# Design review: a nanobody against a sea cucumber V-set domain

The target is an immunoglobulin V-set domain-containing protein from Holothuria leucospilota.

Target sequence: MCEHRQYLELGKSGIISCSFQEGFFGVFWFNTTNYRSEEPILHFTQSSKTGVGYTSGEYDVLENGSLVIINVTFQHETSFTVAYFQSQRDAALYYDVKVVVLGR

Starting nanobody, numbered sequentially along the chain: QVQLQESGGGSVQAGGSLRLSCVASGSISSISNMDWYRQAPGKQRELVAGITSSGRTNYGDFVKGRFTISRDNAKNTVYLQMDSLKPEDTAVYYCAALILLEDDDLGYYWGHGTQVTVSS

Here is the predicted structure of the unmutated complex.
């Protein structure tokens, strides 16, 4: 579960915080709500992190499934979606998070 | 509703090459990311390579240019070309894919694996 609106500080590392059940299978993060036609920025399954947003150094993911924005800019002031899998066989649950970037 | 099936595994001498394939079938609307993982006995499963729907790739550090991931979207197939194989590459290789199903839900699917064995 993720709070729908979260506030991050410009020029700092920021975390989009979520509370997922311990032992979850995986998360797929999107920097859009249009996840059906866009590709994820990264994913984290079974303690394995990957994706072009991770390898580029723009994003990271915490062990609890929360998304890290390494250096917050106003381009990150958008809606993100996480597709969350409690187990491999379950349907995904989706949470949208509007990020508000605080400049000063 | 979706199955992934790997093929192309086998035994090869060190320095040799293998090409793995993985075909996705079932109620698929589109395929997002496709990945190759491997697991050797007594070790954790590790990422080998990933490829996005737009064709962007990423590789595990141990690959060091020896493997190439590619995909054919028309065939719902991902490939792993493995060159300059070493005994350390011996493992079961798994494909995985994030798939948009025909009911508009996402699913993440794994194949059953194919054995790769590299002899000294």
């Amino acid at each position: 579960m993720c709070e729908h609106r979260q506030y991050l500080e410009l020029g700092k590392s920021g975390i989009i915080s979520c509370s997922f059940q311990e032992g979850f299978f995986g998360v797929f993060w999107f920097n859009t709500t249009n996840y059906r036609s866009e590709e994820p920025i990264l994913h984290f399954t079974q303690s394995s992190k990957t994706g072009v947003g991770y390898t580029s150094g723009e994003y990271d993911v915490l062990e609890n499934g929360s998304l890290v924005i390494i250096n917050v800019t106003f381009q990150h002031e958008t809606s993100f979606t996480v597709a969350y899998f409690q187990s491999q066989r379950d349907a995904a649950l989706y949470y949208d998070v509007k990020v508000v970037v605080l400049g000063r | 509703q979706v199955q992934l099936q790997e093929s192309g595994g086998g035994s090869v001498q060190a320095g040799g090459s293998l090409r793995l394939s993985c075909v996705a079938s079932g109620s698929i609307s589109s395929i997002s990311n496709m990945d190759w993982y491997r697991q050797a006995p007594g070790k954790q499963r590790e990422l080998v390579a990933g490829i996005t729907s737009s064709g962007r790739t990423n590789y595990g550090d141990f690959v060091k240019g020896r493997f190439t991931i590619s995909r054919d979207n028309a065939k719902n197939t991902v490939y792993l070309q493995m060159d300059s194989l070493k005994p350390e590459d011996t493992a079961v290789y798994y494909c995985a894919a994030l798939i948009l199903l025909e009911d508009d839900d996402l699913g993440y699917y794994w194949g059953h694996g194919t054995q790769v064995t590299v002899s000294s």

All structures here are computed models of the complex, and the binding outcomes are predictions drawn from them rather than measurements.

## The CDR2 edge and the hydrophobic side of CDR3

Consider R56G in CDR2 with L100M in CDR3, a pair predicted to weaken binding greatly. Binder R56 forms a salt bridge with target E39 and rests against target V52. Glycine gives up the bridge and nearly all of that packing, while methionine still lies against target R36. The missing arginine is the more visible cost, although binder D105 also loses its hydrogen bond to target Y94.

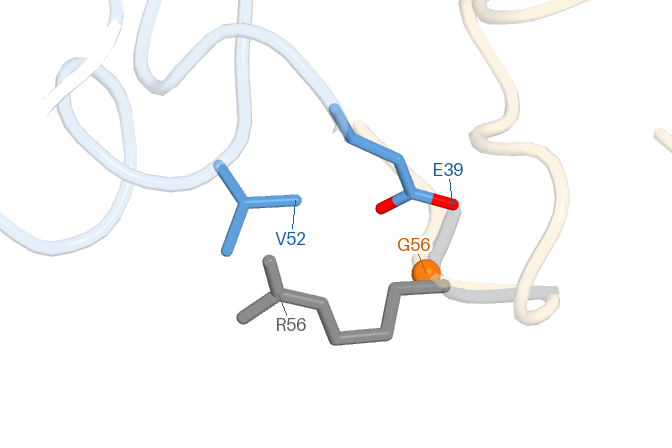
R56G is shown beside target E39 and V52, with the old side chain gray, the new one orange and target residues blue. Each close-up shows one of several predicted models, with close polar atoms joined by dashes; the text counts only contacts that most of the models share.

Relative to the parent sequence, still the starting design, S54L in CDR2 with Y108V in CDR3 seems to strongly disfavor the modeled complex. Binder S54 hydrogen-bonds to target E39, and binder Y108 lies against target F25, F28 and T45. The variant cannot be placed reliably, so its contacts are unknown. Losing either the serine hydroxyl or the broad aromatic ring could be responsible.

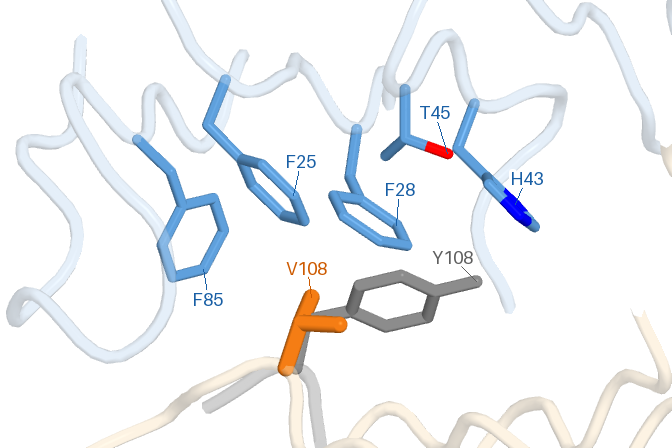
Y108V is shown with target F25, F28, H43, T45 and F85.

If the binder is given L98F and G107L, both in CDR3, it is expected to bind far worse. Binder L98 sits against target F28 and P40, while G107 only grazes target F85. No dependable binding geometry emerges. Both substitutions add bulk, and one removes glycine's backbone freedom, so the loop may no longer fit this surface.

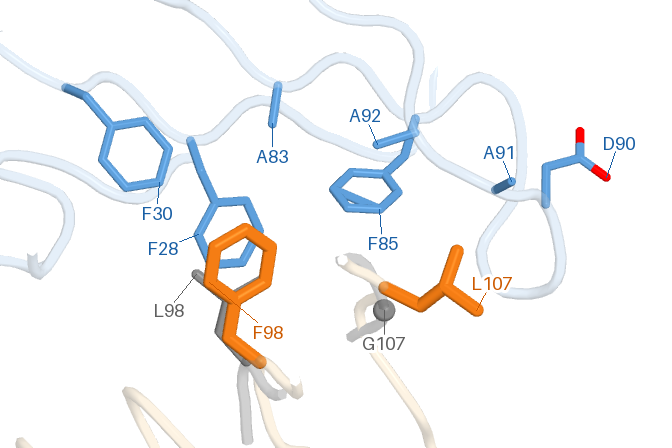
L98F and G107L are shown with target residues including F28, F30 and F85.

Consider L100V with Y108R in CDR3, which tends to worsen predicted binding. The nanobody adopts a different pose. Valine has no stable partner where leucine met target R36, and the arginine leaves the tyrosine's aromatic patch to pair with target D60 and touch target I70. A charged side chain probably suits that patch poorly, and a new salt bridge elsewhere need not mean a better complex.

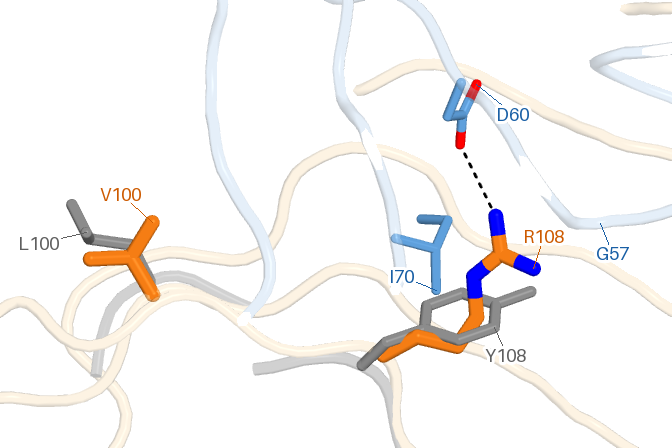
Y108R and L100V are shown near target G57, D60 and I70, with the old binder laid onto the new pose.

Relative to the parent sequence, the CDR3 pair L98I and L100G is predicted to disfavor complex formation sharply. The two leucines normally cover target F28, P40 and R36, and without them the model finds no convincing placement. Isoleucine branches closer to the backbone and glycine has no side chain, so altered shape and lost packing are both plausible causes.

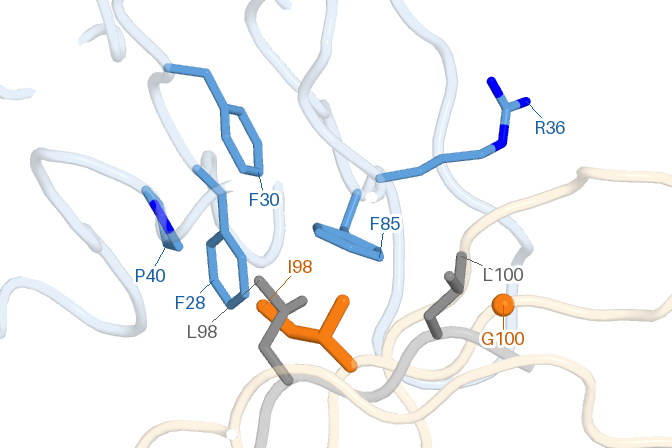
L98I and L100G are shown with target F28, F30, R36, P40 and F85.

## Around target Y94, F25 and E39

If the binder is given S53F in CDR2 and D105T in CDR3, it will likely bind worse, according to the model. Phenylalanine lacks the hydroxyl that serine offers target E39, though it makes a backbone hydrogen bond there. Threonine hardly reaches target Y94, to which aspartate was hydrogen-bonded. Either lost side-chain bond could explain the decline.

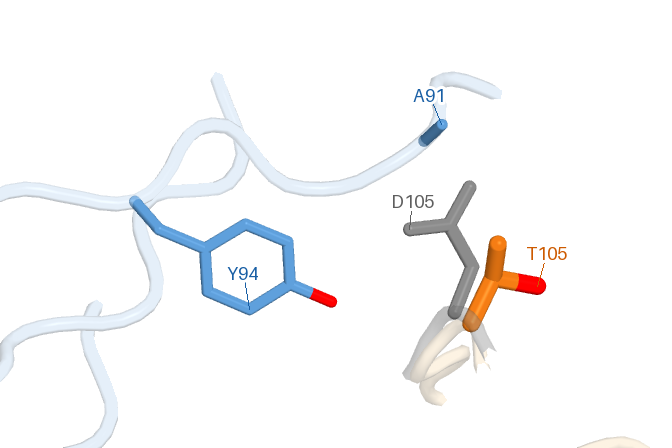
D105T is shown with target A91 and Y94.

Consider D105Y with Y108F in CDR3, a pair expected to worsen binding substantially. Binder Y105 trades the bond to target Y94 for packing on target A91 and a hydrogen bond to its backbone. Next door, binder L106 loses its contact with target F30 and its backbone bond to target Y94. F108 keeps the tyrosine's partners, so the disturbance around 105 is the more evident explanation, though neither substitution is isolated.

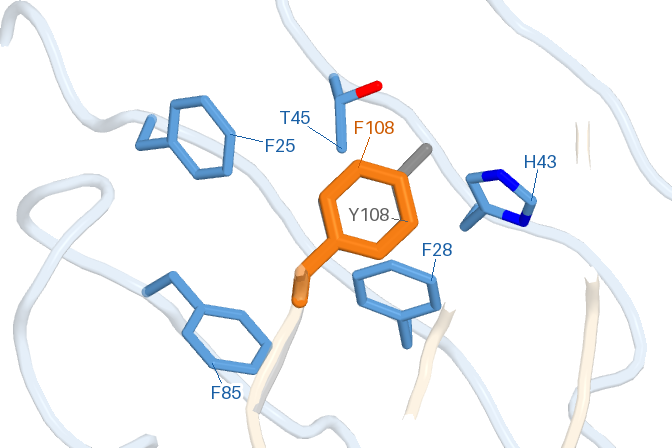
Y108F is shown with target F25, F28, H43, T45 and F85.

Relative to the parent sequence, T52R in CDR2 with Y108W in CDR3 seems to favor formation of the modeled complex. Tryptophan keeps target F25, F28 and T45, extends to F85 and hydrogen-bonds to T45, suggesting that a larger ring covers this patch better. Arginine stays against target E39, without threonine's hydrogen bond. Binder Y37 now meets target T45, and binder R45 and W110 meet target Q46, although binder R56 loses its salt bridge. Both substitutions enter the parent sequence.

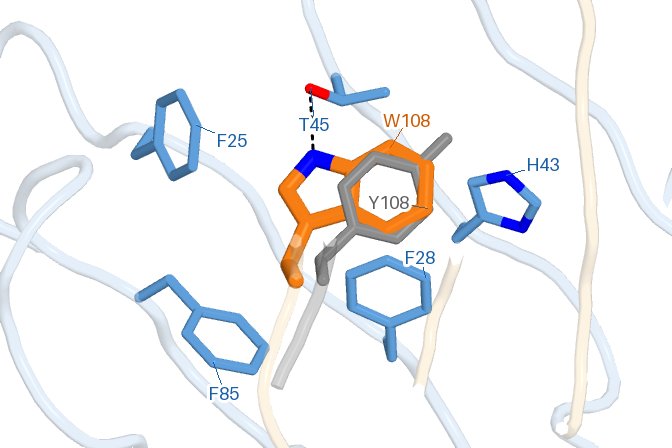
Y108W is shown with target F25, F28, H43, T45 and F85.

If this binder is given R52Q in CDR2 and L100Q in CDR3, it is predicted to bind much worse. The local contacts do not explain why: Q52 touches target E39 and V52 and bonds to the P40 backbone, and Q100 still meets target R36. The cost may lie farther away, since binder Y37 and R45 lose their packing and D105 loses its bond to target Y94.

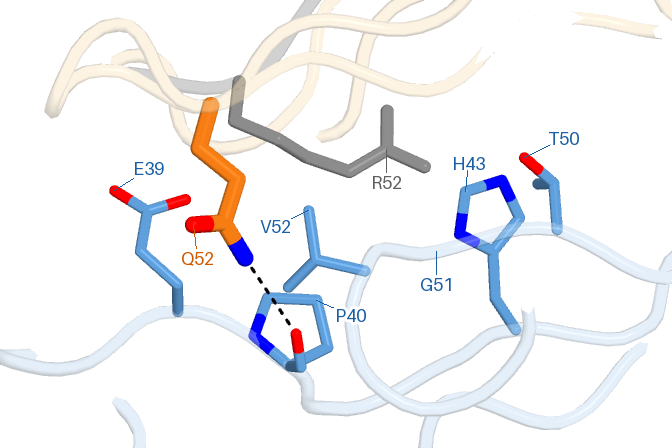
R52Q is shown with target residues including E39, P40 and V52.

## CDR1 and CDR2 along target H43 to T55

Consider D35G in CDR1 with D105T in CDR3, which tends to reduce predicted binding severely. The two aspartates hydrogen-bond to target H43 and Y94, respectively. The variant has no trustworthy pose, perhaps because it gives up polar anchors in separate parts of the site at once.

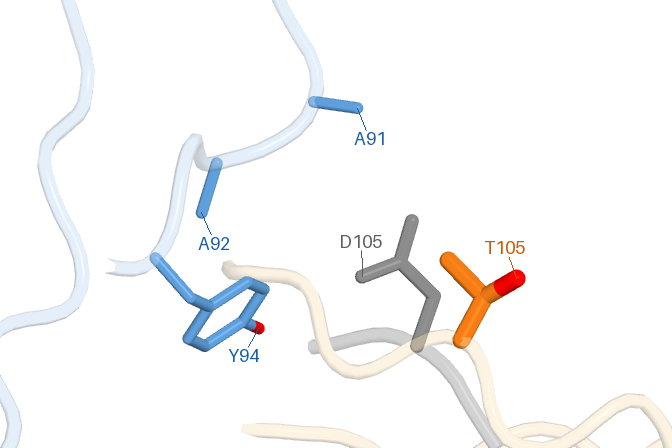
D105T is shown with target A91, A92 and Y94.

Relative to the parent sequence, N33L in CDR1 with N58Y in CDR2 is predicted to favor complex formation. Leucine keeps the contact with target P40 and adds H43. Tyrosine replaces a hydrogen bond to target T50 with packing against T50 and H43. Fuller nonpolar cover around that histidine may be the benefit. Meanwhile, the hydrogen bond to target T45 passes from binder W108 to Y37. Both substitutions are carried forward.

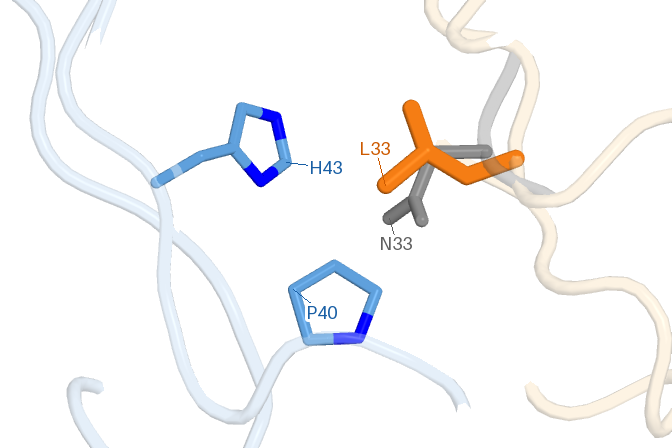
N33L is shown with target P40 and H43.

If the binder is given L33F in CDR1 and G107Y in CDR3, it is expected to bind far more weakly. F33 touches target F28, P40 and H43, Y107 reaches target D90 and A91, and salt bridges appear elsewhere. However, binder L106 no longer lies against target Y94, nor binder R52 against target V52. The rings may displace useful packing, but the contacts alone do not account for so large a decline.

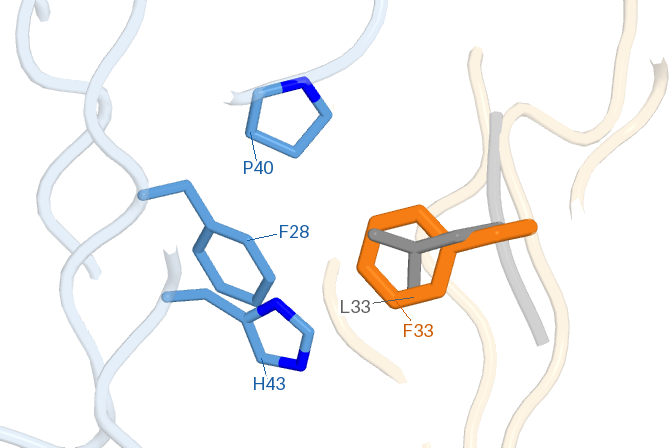
L33F is shown with target F28, P40 and H43.

Consider R56Y with Y58H, both in CDR2, which tends to improve predicted binding. Where arginine only leaned on target V52, Y56 covers G51 and V52 and hydrogen-bonds to T55 and the G51 backbone. H58 restores a hydrogen bond to target T50 and touches T55. Binder R52 also gains a bond to target H43, and the backbone of framework L47 bonds to target S48. Rings with polar groups appear to suit this threonine-bearing stretch, since they can both pack and hydrogen-bond. Both substitutions join the parent sequence.

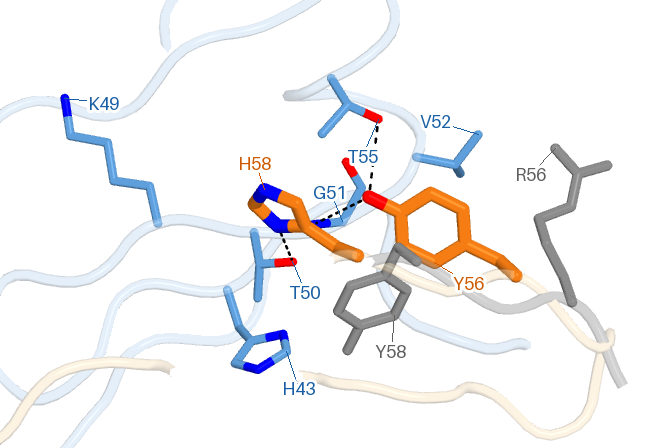
R56Y and Y58H are shown with target residues including T50, G51, V52 and T55.

## The CDR2 polar network and the target's aromatic face

Relative to the parent sequence, H58T in CDR2 with L106F in CDR3 seems to disfavor the modeled complex. F106 retains leucine's contacts with target F30, Y35 and Y94 and adds none. T58 keeps the bond to target T50 but loses the ring's packing, while binder R52 loses its bond to target H43 and Y56 lets go of target G51. This suggests a loosened CDR2, without excluding a cost from F106.

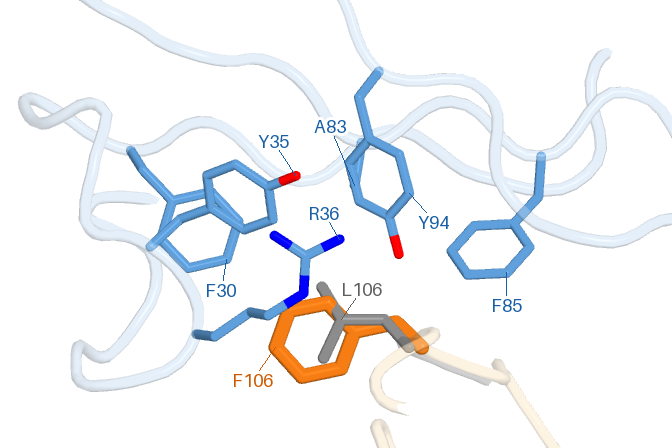
L106F is shown with target residues including F30, Y35 and Y94.

If the binder is given R52H in CDR2 and G107S in CDR3, it will likely bind far worse, by prediction. In this parent, R52 forms a salt bridge with target E39 and hydrogen bonds with target H43 and the P40 backbone. Histidine, shorter and mostly neutral, probably cannot span those partners, and serine may restrict the loop near target F85. The variant's placement is too uncertain to check either idea.

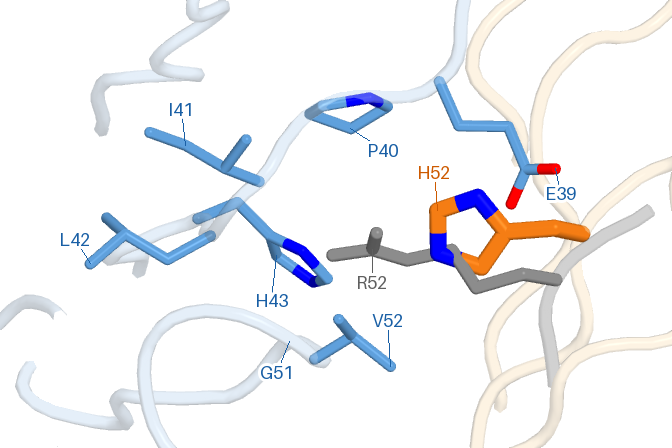
R52H is shown with target residues including E39, P40 and H43.

Consider L100W with W108F in CDR3, a pair predicted to weaken binding markedly. W100 adds target Y35 to its contact with R36, and F108 meets the same residues as tryptophan, with a smaller ring. Elsewhere, binder Y56 and D105 lose their hydrogen bonds to target G51 and Y94, and binder R52 loses its packing with target P40. Redistributing bulk within CDR3 may unsettle the wider interface.

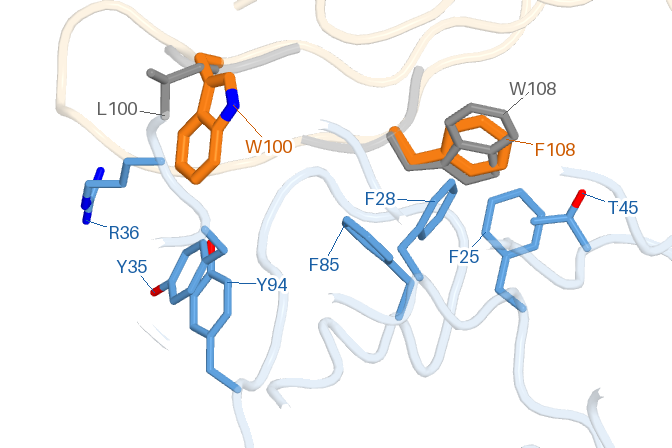
W108F and L100W are shown with target residues including F25, F28, Y35, R36 and F85.

Relative to the parent sequence, L33S in CDR1 with W108H in CDR3 is expected to strongly disfavor complex formation. Binder L33 covers target F28, P40 and H43, and W108 covers target F25, F28, T45 and F85. The model yields no reliable arrangement for the variant. Smaller, more polar side chains plausibly leave the hydrophobic surface around target F28 poorly buried.

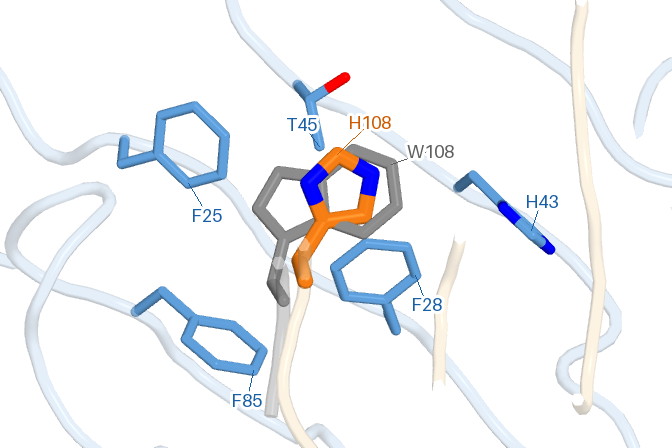
W108H is shown with target F25, F28, H43, T45 and F85.

## The interface as a whole

The best design carries N33L, T52R, R56Y, N58H and Y108W. It is predicted to bind far better than the starting nanobody, and its interface is modeled with confidence.

Final sequence: QVQLQESGGGSVQAGGSLRLSCVASGSISSISLMDWYRQAPGKQRELVAGIRSSGYTHYGDFVKGRFTISRDNAKNTVYLQMDSLKPEDTAVYYCAALILLEDDDLGWYWGHGTQVTVSS

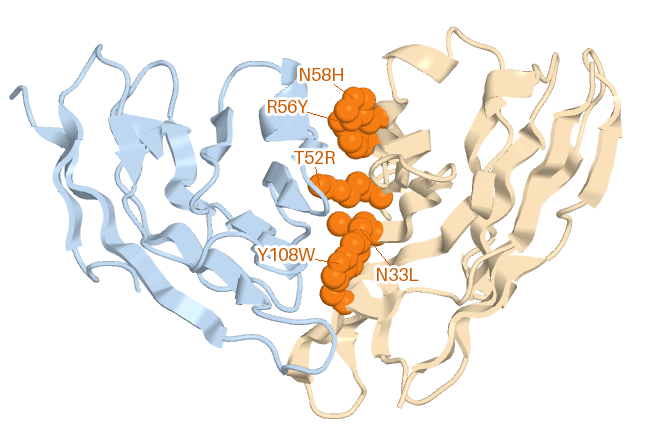
The whole final complex is shown with the target pale blue, the binder pale orange and side chains that differ from the start as orange spheres.

Because every variant pairs two substitutions, preferences at single positions remain inferences. On the target's aromatic face, the predictions favor tryptophan at binder 108, over target F25, F28 and F85. They favor leucines at binder 33 and 98 around target F28 and P40, at 100 against target R36, and at 106 among target F30, Y35 and Y94.

On the polar side, they favor arginine at binder 52 and serines at 53 and 54 around target E39, with hydrogen-bonding rings, Y56 and H58, along target T50 to T55. Binder D35 and D105 are worth keeping for their bonds to target H43 and Y94. Every variant seen to lose the D105 bond fares worse.

The predictions argue against shrinking or charging binder 108, replacing G107 or L100, and stripping away the polar anchors. They also discourage added bulk that picks up new contacts while pulling CDR3 away from target Y94.